Target, bacteriophage Gp15 protein: MNPLYEKFPDYVEVRGRRCRIVTDFREWIKLSELLGMAGRLNGKVLDMVLDWYIDPPSSVTDGVYALQRFLAGAELYEIDGRSLEGNQGCGKPVYSFEHDARCIYSDFLRCYGIDLEQVPYMHWWKFLILFEGLPQDTETKERIYYRSVNLNEIKDKEERKRIKEIKKRIALPMRKSGPDDYQIGEFFG

Starting design, a 63-residue minibinder: MSEPLTPEERAALWDALREAEDVREEAEEGGEPPSPALERLIEALEDAINRAFERRYRARRRR

Predicted complex (target, then binder):
């Protein structure tokens, strides 16, 4: 979509039907936390996630997928041909609205004059555009950059060591690994 | 009049669907084609989940 002249949608399509959703950025920050949690297999989480729908979808599975696409801004970034990986670099998150909240808050205020606490409404995709558009010299963007750096591509040993120390200082907590992190075939002799 | 399922019962349907999908994914990673019986099970679980949430929606509208 082109945000310069198209209105941001207040719906997602599920099996060809428009289902209205909440769109304020605060709700979508909360949903990002719910959907990012490992082991979201109980009905409490599923029930809460589907409360983002004002008009409930006919398919729960497709409805959850549609929310994940809206969270990632899939239609917003589609014109650029960009991947839907969003907040992931090589299977690891590069930002967290929980752990980076204070620098995001401060950088919006300093760079845009926007006090996020005082905004009565902001569409989730507008928040994403402004978040992505933060200047590279902000604490928020520096954290994303250094978390994204592949140490193996840095030839200079002193620079690699410097960046390694920075990555350690800003590391996001890793969620516990599931069974998928080991090779089951090791037991076949 | 029938009561809608509890959140715990909806979670159980969802967990069963997730496990069936994991079995399908593991078979695909191992190079096996998906079985028609597994596909039917997944479809039945999806239908049951969709009906459970439709009942929840109707019950909340009557308030």
């Amino acid at each position: 979509m082109n945000p310069l002249y198209e209105k941001f949608p207040d719906y997602v399509e599920v099996r060809g039907r428009r289902c209205r959703i909440v769109t304020d950025f605060r709700e979508w920050i909360k949903l990002s936390e719910l959907l990012g949690m490992a082991g979201r297999l109980n009905g409490k989480v599923l029930d809460m996630v589907l409360d983002w729908y004002i008009d409930p979808p006919s398919s729960v599975t497709d409805g959850v997928y549609a929310l994940q696409r809206f969270l990632a801004g899939a239609e917003l970034y589609e014109i650029d041909g960009r991947s839907l990986e969003g907040n992931q670099g090589c299977g690891k998150p590069v930002y967290s609205f929980e752990h980076d909240a204070r620098c995001i808050y401060s950088d919006f205020l300093r760079c845009y004059g926007i006090d996020l606490e005082q905004v009565p409404y902001m569409h989730w995709w507008k928040f994403l555009i402004l978040f992505e558009g933060l200047p590279q010299d902000t604490e928020t963007k520096e954290r994303i950059y250094y978390r994204s750096v592949n140490l193996n591509e840095i030839k200079d040993k002193e620079e690699r060591k410097r960046i390694k120390e920075i990555k350690k200082r800003i590391a996001l907590p890793m969620r516990k690994s599931g069974p998928d992190d080991y090779q089951i075939g090791e037991f076949f002799g | 009049m029938s009561e809608p399922l509890t959140p715990e019962e909806r979670a159980a349907l969802w967990d069963a669907l997730r496990e069936a999908e994991d079995v399908r994914e593991e078979a695909e990673e191992g190079g096996e084609p998906p079985s028609p019986a597994l596909e039917r099970l997944i479809e039945a679980l999806e239908d049951a989940i969709n009906r459970a949430f439709e009942r929840r929606y109707r019950a909340r509208r009557r308030r």

The site on Gp15 combined a hydrophobic patch (Leu41, Leu46, Leu50, Val60 and Val64) with the acidic pair Asp47 and Asp51, bordered by loops around Arg40 and Pro56. The starting binder engaged it with two helices, the first carrying Arg10, Ala11 and Trp14, the second Ile49, Asn50, Phe53, Arg56, Tyr57 and Arg60.

All structures and effects on binding were computed rather than measured. Each round compared one edit to the binder with the parent sequence, the best design up to that point.

## Round 1: Asn50Val

Swapping in Asn50Val was predicted to leave a far weaker binder. In the second helix, Asn50 had rested against target Ser59 and hydrogen-bonded to the backbone of Val60. The variant could not be placed reliably on the target, perhaps because a valine side chain cannot form that bond.

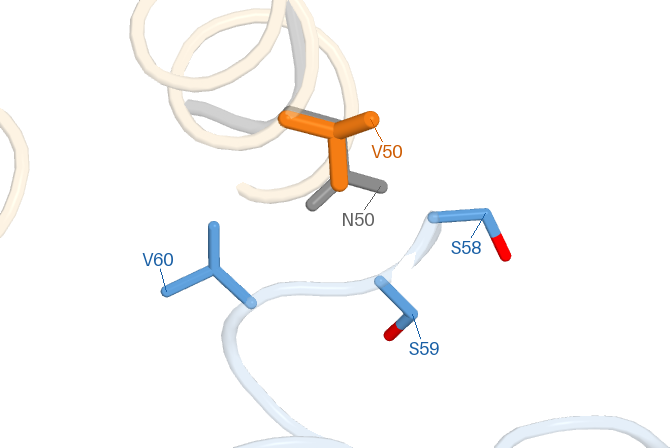
Asn50Val overlaid on the parent pose, with the old side chain in gray, the new one in orange and target Ser58, Ser59 and Val60 in blue. In every panel, a dashed line is a polar contact in that particular model; the text goes by what most predictions agree on, which may be fewer bonds.

## Round 2: Phe53Leu

In the predictions, Phe53Leu appeared to compromise binding. Phe53, in the second helix, had covered target Leu46, Asp47, Leu50 and Val60, whereas leucine met Leu50, Pro56 and Pro57 in a shifted pose. The first helix gained packing against target Gly43, Lys44 and Asp47, but binder Trp14 and Arg56 lost theirs against Leu41 and Asp47, respectively. This rearrangement may have mattered more than the smaller side chain itself.

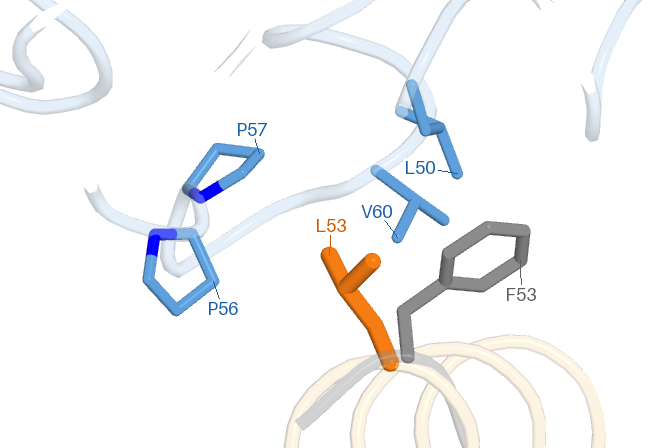
Phe53Leu, with the parent binder overlaid on the new pose, beside target Leu50, Pro56, Pro57 and Val60.

## Round 3: Arg10Ala

With Arg10Ala, the modelled binder held the target far less avidly. Arg10, in the first helix, had formed a salt bridge with target Asp47. Alanine only grazed Gly43, and the pose moved. Binder Trp14 newly reached target Val64, but this apparently did not make up for the missing charge pair.

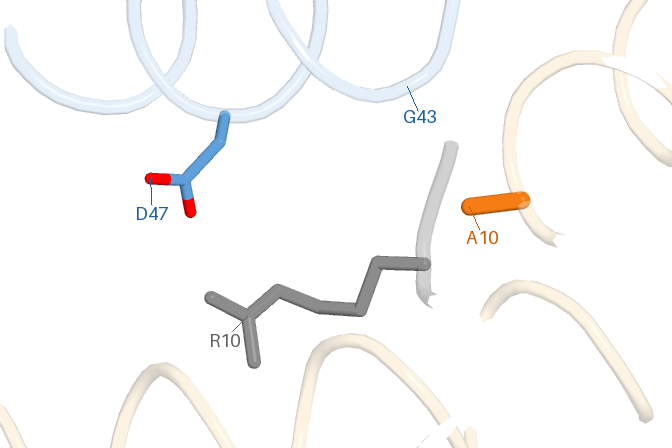
Arg10Ala with target Gly43 and Asp47.

## Round 4: Asp15Phe

Computationally, the binder carrying Asp15Phe bound much less favorably than the parent sequence. Asp15, in the first helix, had only brushed target Leu41 and Asn42, and the variant had no dependable pose. Such light contacts did not explain the loss, although a bulky ring may have been hard to accommodate beside this loop.

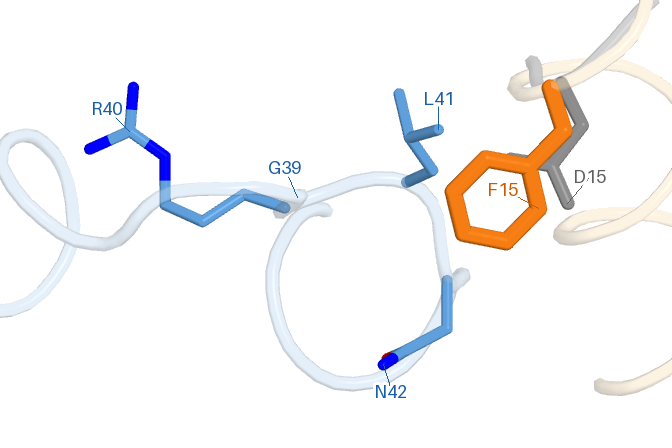
Asp15Phe overlaid on the parent pose, with target Gly39, Arg40, Leu41 and Asn42.

## Round 5: Arg10Tyr

Checked in silico, Arg10Tyr looked like a large downgrade. Tyrosine could not reproduce the salt bridge to target Asp47, and no convincing complex emerged. Since both a small and a large neutral residue had fared badly, the position probably needed the positive charge of arginine.

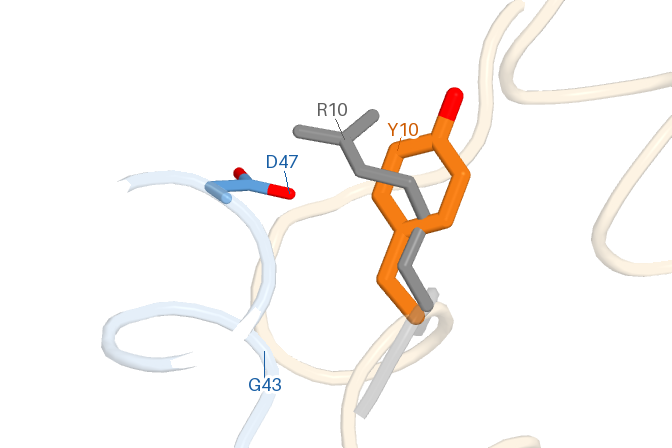
Arg10Tyr overlaid on the parent pose, with target Gly43 and Asp47.

## Round 6: Tyr57Leu

Introducing Tyr57Leu gave a much weaker predicted binder. Both residues lay against target Pro56 from the second helix, so the contacts did not account for the difference. Aromatic rings often stack favorably on proline, which leucine may have been unable to imitate.

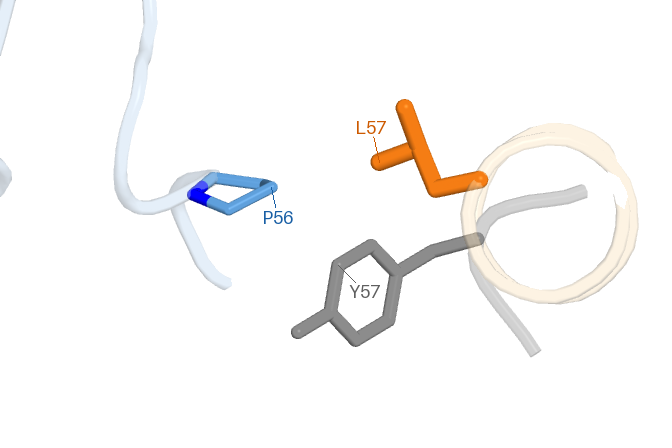
Tyr57Leu with target Pro56.

## Round 7: Trp14Ile

As modelled, Trp14Ile appeared to compromise binding severely. From the first helix, Trp14 had spanned target Leu41, Leu46 and Val60, but with isoleucine the binder's placement became uncertain. A short, branched side chain probably could not cover this patch, despite being hydrophobic.

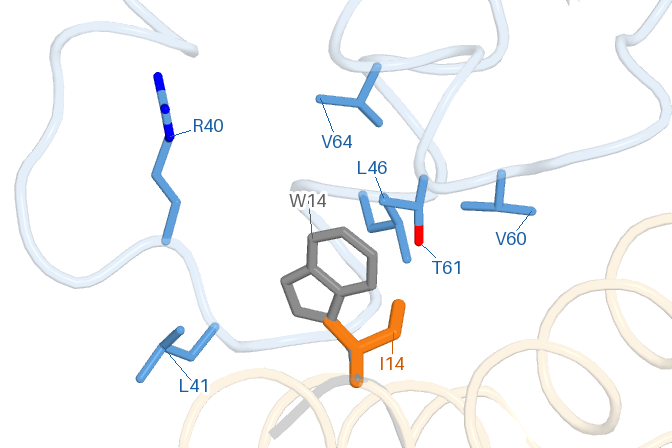
Trp14Ile overlaid on the parent pose, with target Arg40, Leu41, Leu46, Val60, Thr61 and Val64.

## Round 8: Phe53Glu

With Phe53Glu, the binder was expected to bind far less avidly. No reliable pose was found. In the parent arrangement, the edit would have put a carboxylate among target Leu46, Leu50 and Val60 and next to Asp47, so charge burial and repulsion were both plausible costs.

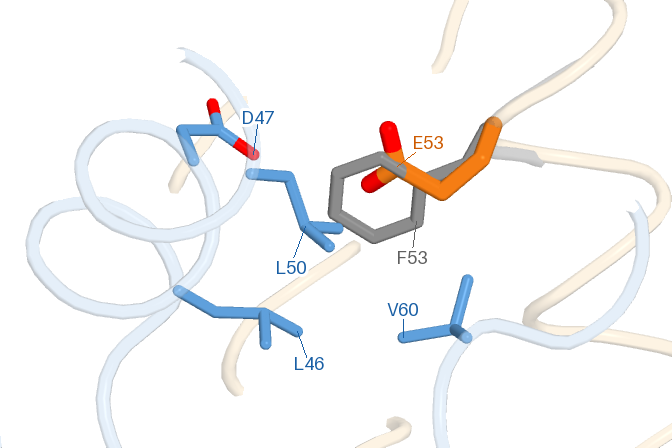
Phe53Glu overlaid on the parent pose, with target Leu46, Asp47, Leu50 and Val60.

## Round 9: Arg18Gln

Computationally, the binder carrying Arg18Gln bound more favorably than the parent sequence, until then the starting design, and the edit was carried forward. Arg18, in the first helix, had only skimmed target Arg40 and Leu41, whereas glutamine settled against Arg40. Binder Trp14 added contacts with target Gly43 and Val64, and binder Asp15 hydrogen-bonded to the Gly43 backbone. Removing a positive charge beside Arg40 may have let the helix seat more closely.

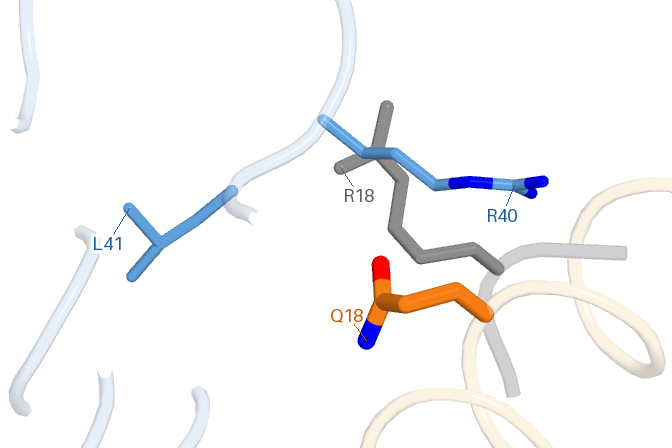
Arg18Gln with target Arg40 and Leu41.

## Round 10: Phe53Val

Tested in silico, Phe53Val looked about even with the parent sequence and was not adopted. Valine still met target Leu50 and Val60 but no longer reached Leu46 or Asp47. Leucine had lost Val60 in round 2, so that contact may have been the more important one, although the two edits were made on different parents.

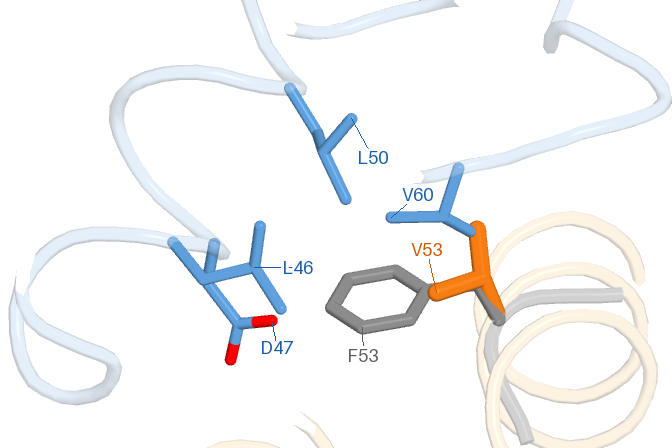
Phe53Val with target Leu46, Asp47, Leu50 and Val60.

## Round 11: Glu21Lys

Swapping in Glu21Lys was predicted to leave a stronger binder, and the edit joined Arg18Gln in the parent sequence. Glu21, in the first helix, had made no consistent target contact, and lysine only grazed target Thr61. However, binder Glu46, in the second helix, gained a hydrogen bond to Thr61. The benefit may therefore have been indirect, with the reversed charge helping to position Glu46.

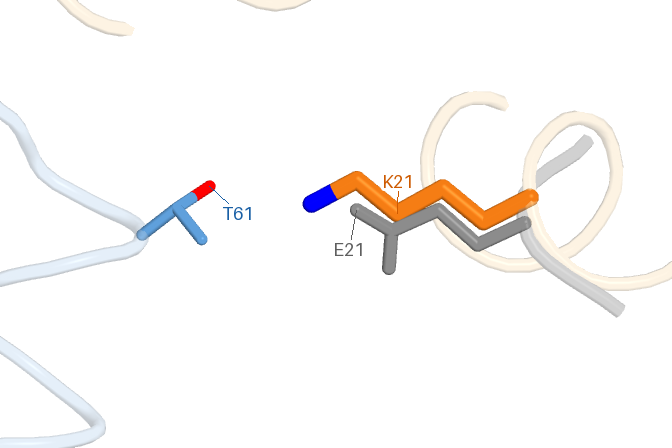
Glu21Lys with target Thr61.

## Round 12: Phe53Tyr

In the predictions, Phe53Tyr appeared to be neutral, and phenylalanine was retained. Tyrosine preserved the packing against target Leu46, Asp47, Leu50 and Val60 and added hydrogen bonds to the side chain and backbone of Asp47. The cost of removing water from the hydroxyl may have offset those bonds.

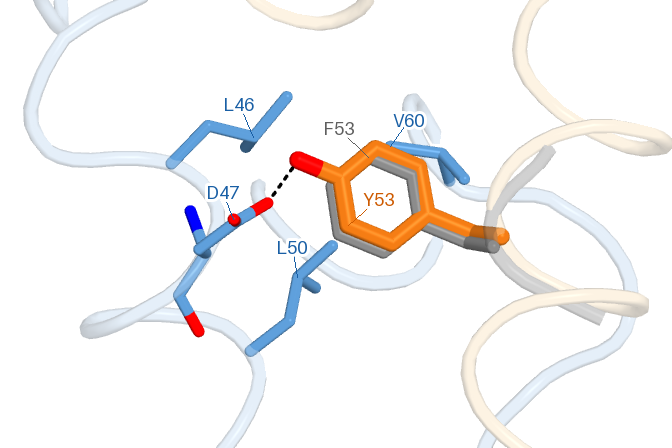
Phe53Tyr with target Leu46, Asp47, Leu50 and Val60.

## Round 13: Phe53Val

With Phe53Val, now on the parent sequence containing Lys21, the binder was expected to bind about as before, and the edit was again left out. Its contacts once more narrowed to target Leu50 and Val60, supporting the inference that a ring was not essential here.

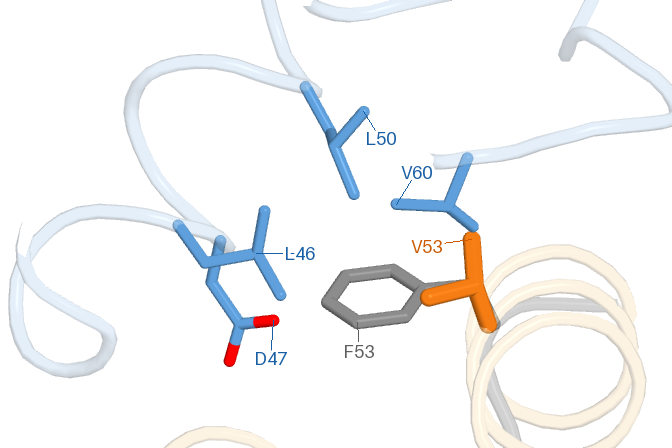
Phe53Val beside target Leu46, Asp47, Leu50 and Val60.

## Round 14: Trp14Val

Computationally, the binder carrying Trp14Val bound far less favorably than the parent sequence. By this stage Trp14 touched target Leu41, Gly43, Leu46, Val60, Thr61 and Val64 and hydrogen-bonded to the Leu41 backbone. Valine, like isoleucine, yielded no trustworthy pose, probably because it offered neither the breadth of the indole nor its hydrogen-bond donor.

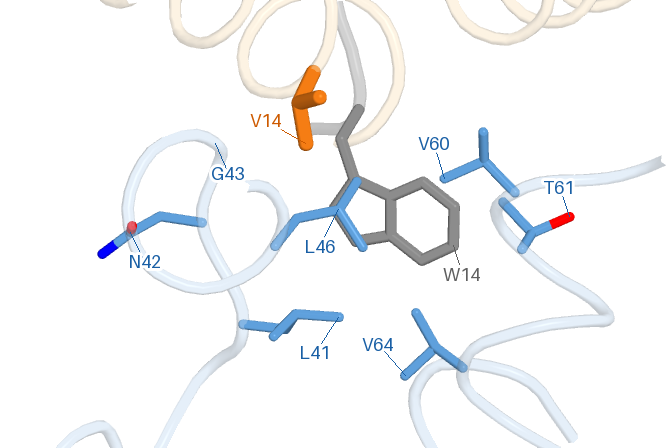
Trp14Val with target Leu41, Asn42, Gly43, Leu46, Val60, Thr61 and Val64.

## Round 15: Gln18Lys

Checked in silico, Gln18Lys looked like a downgrade. Lysine made only marginal contact with target Arg40, where glutamine had packed, and binder Trp14 exchanged its packing against target Leu41 and Val64 for Asn42. Both lysine and arginine thus did worse than glutamine, consistent with repulsion from Arg40.

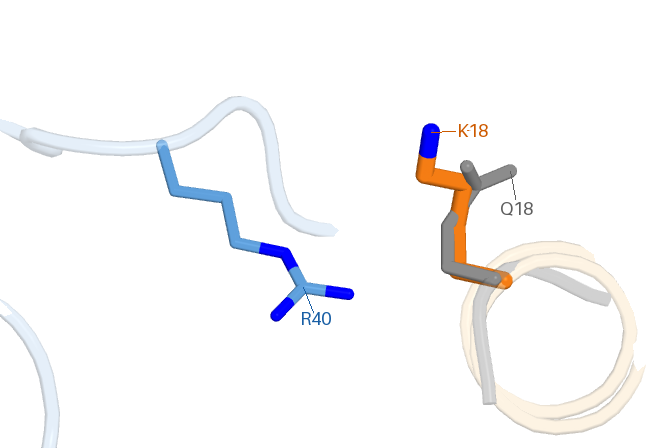
Gln18Lys with target Arg40.

## Round 16: Trp14Phe

Introducing Trp14Phe left a far weaker predicted binder. Phenylalanine lay against target Leu41, Asn42, Gly43 and Leu46 but did not reach Val60, Thr61 or Val64. The hydrogen bond to the Leu41 backbone disappeared, as did that between binder Glu46 and target Thr61. Aromatic character alone therefore seemed insufficient to bridge the site.

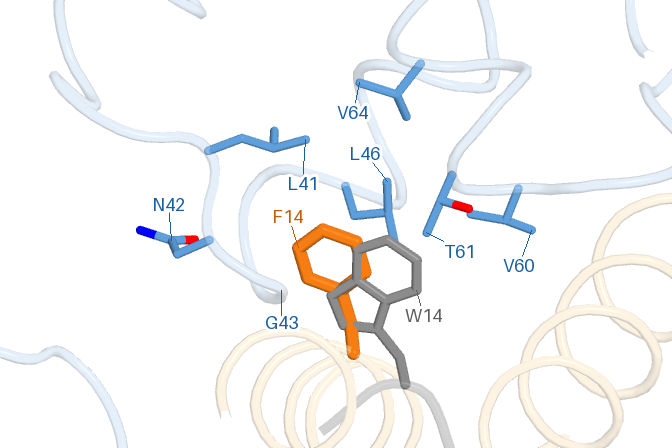
Trp14Phe with target Leu41, Asn42, Gly43, Leu46, Val60, Thr61 and Val64.

## Round 17: Ile49Phe

As modelled, Ile49Phe appeared to impair binding greatly. Ile49, in the second helix, had rested on target Val60, and the variant had no well-defined placement. Binder Trp14 and Phe53 also converged on Val60, so another ring may have overcrowded the area.

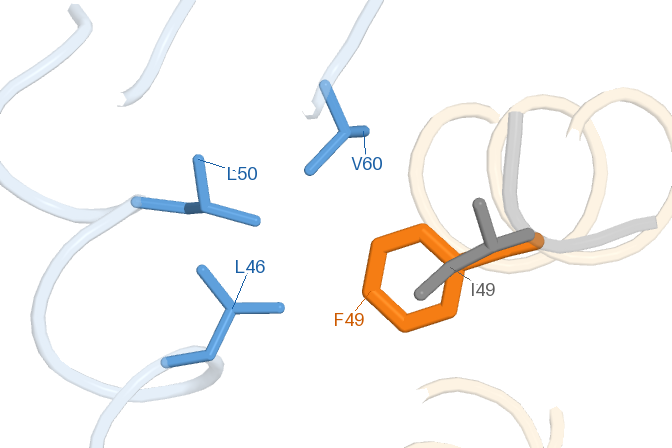
Ile49Phe with target Leu46, Leu50 and Val60.

## Round 18: Asn50Tyr

With Asn50Tyr, the modelled binder held the target much less avidly. Tyrosine leaned on target Ser58 instead of hydrogen-bonding to the Val60 backbone, and binder Glu46 lost its bond to target Thr61. Together with Asn50Val, this suggested that the position needed a compact polar group able to pair with the target backbone.

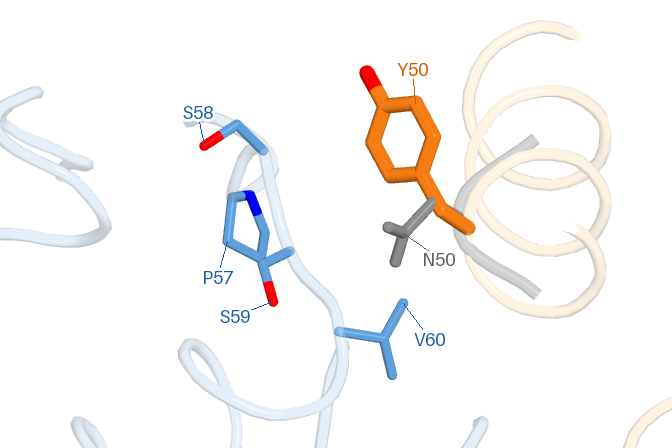
Asn50Tyr with target Pro57, Ser58, Ser59 and Val60.

## Final design

The best design carried Arg18Gln/Glu21Lys. It had a confidently modelled interface and was predicted to bind far better than the starting design.

Final sequence: MSEPLTPEERAALWDALQEAKDVREEAEEGGEPPSPALERLIEALEDAINRAFERRYRARRRR

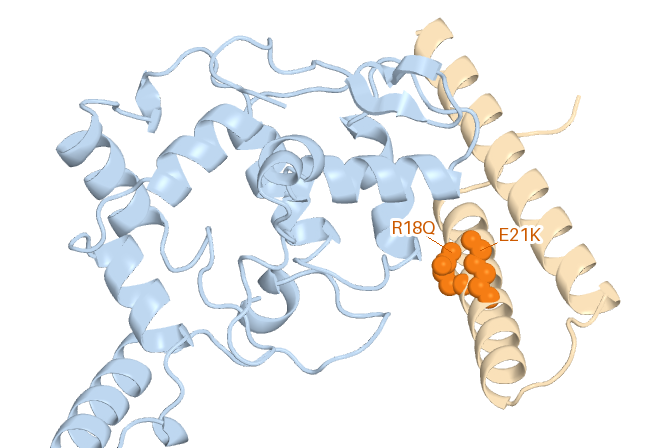
The final complex, with the target in pale blue, the binder in pale orange and the Arg18Gln/Glu21Lys side chains as orange spheres.

## What the predictions favored

Against the hydrophobic patch of Gp15, the predictions favored tryptophan at binder position 14, reaching from target Leu41 to Val64, and isoleucine at 49. Position 53 accepted phenylalanine, tyrosine or valine, each of which touched target Leu50 and Val60. Around this core, they favored binder Arg10 paired with target Asp47, Asn50 bonded to the Val60 backbone, and Tyr57 against Pro56. At the edge, neutral glutamine suited binder position 18, and lysine outperformed glutamate at 21. The final model also had salt bridges from binder Asp22 to target Arg40, Arg56 to Asp47 and Asp51, and Arg60 to Asp51, although no edit tested them.

The predictions argued against shrinking binder Trp14, removing the charge at 10, or placing a positive charge at 18 beside target Arg40. They also disfavored phenylalanine at 15 or 49, valine or tyrosine at 50, leucine at 53 or 57, and an acid at 53 facing the hydrophobic patch.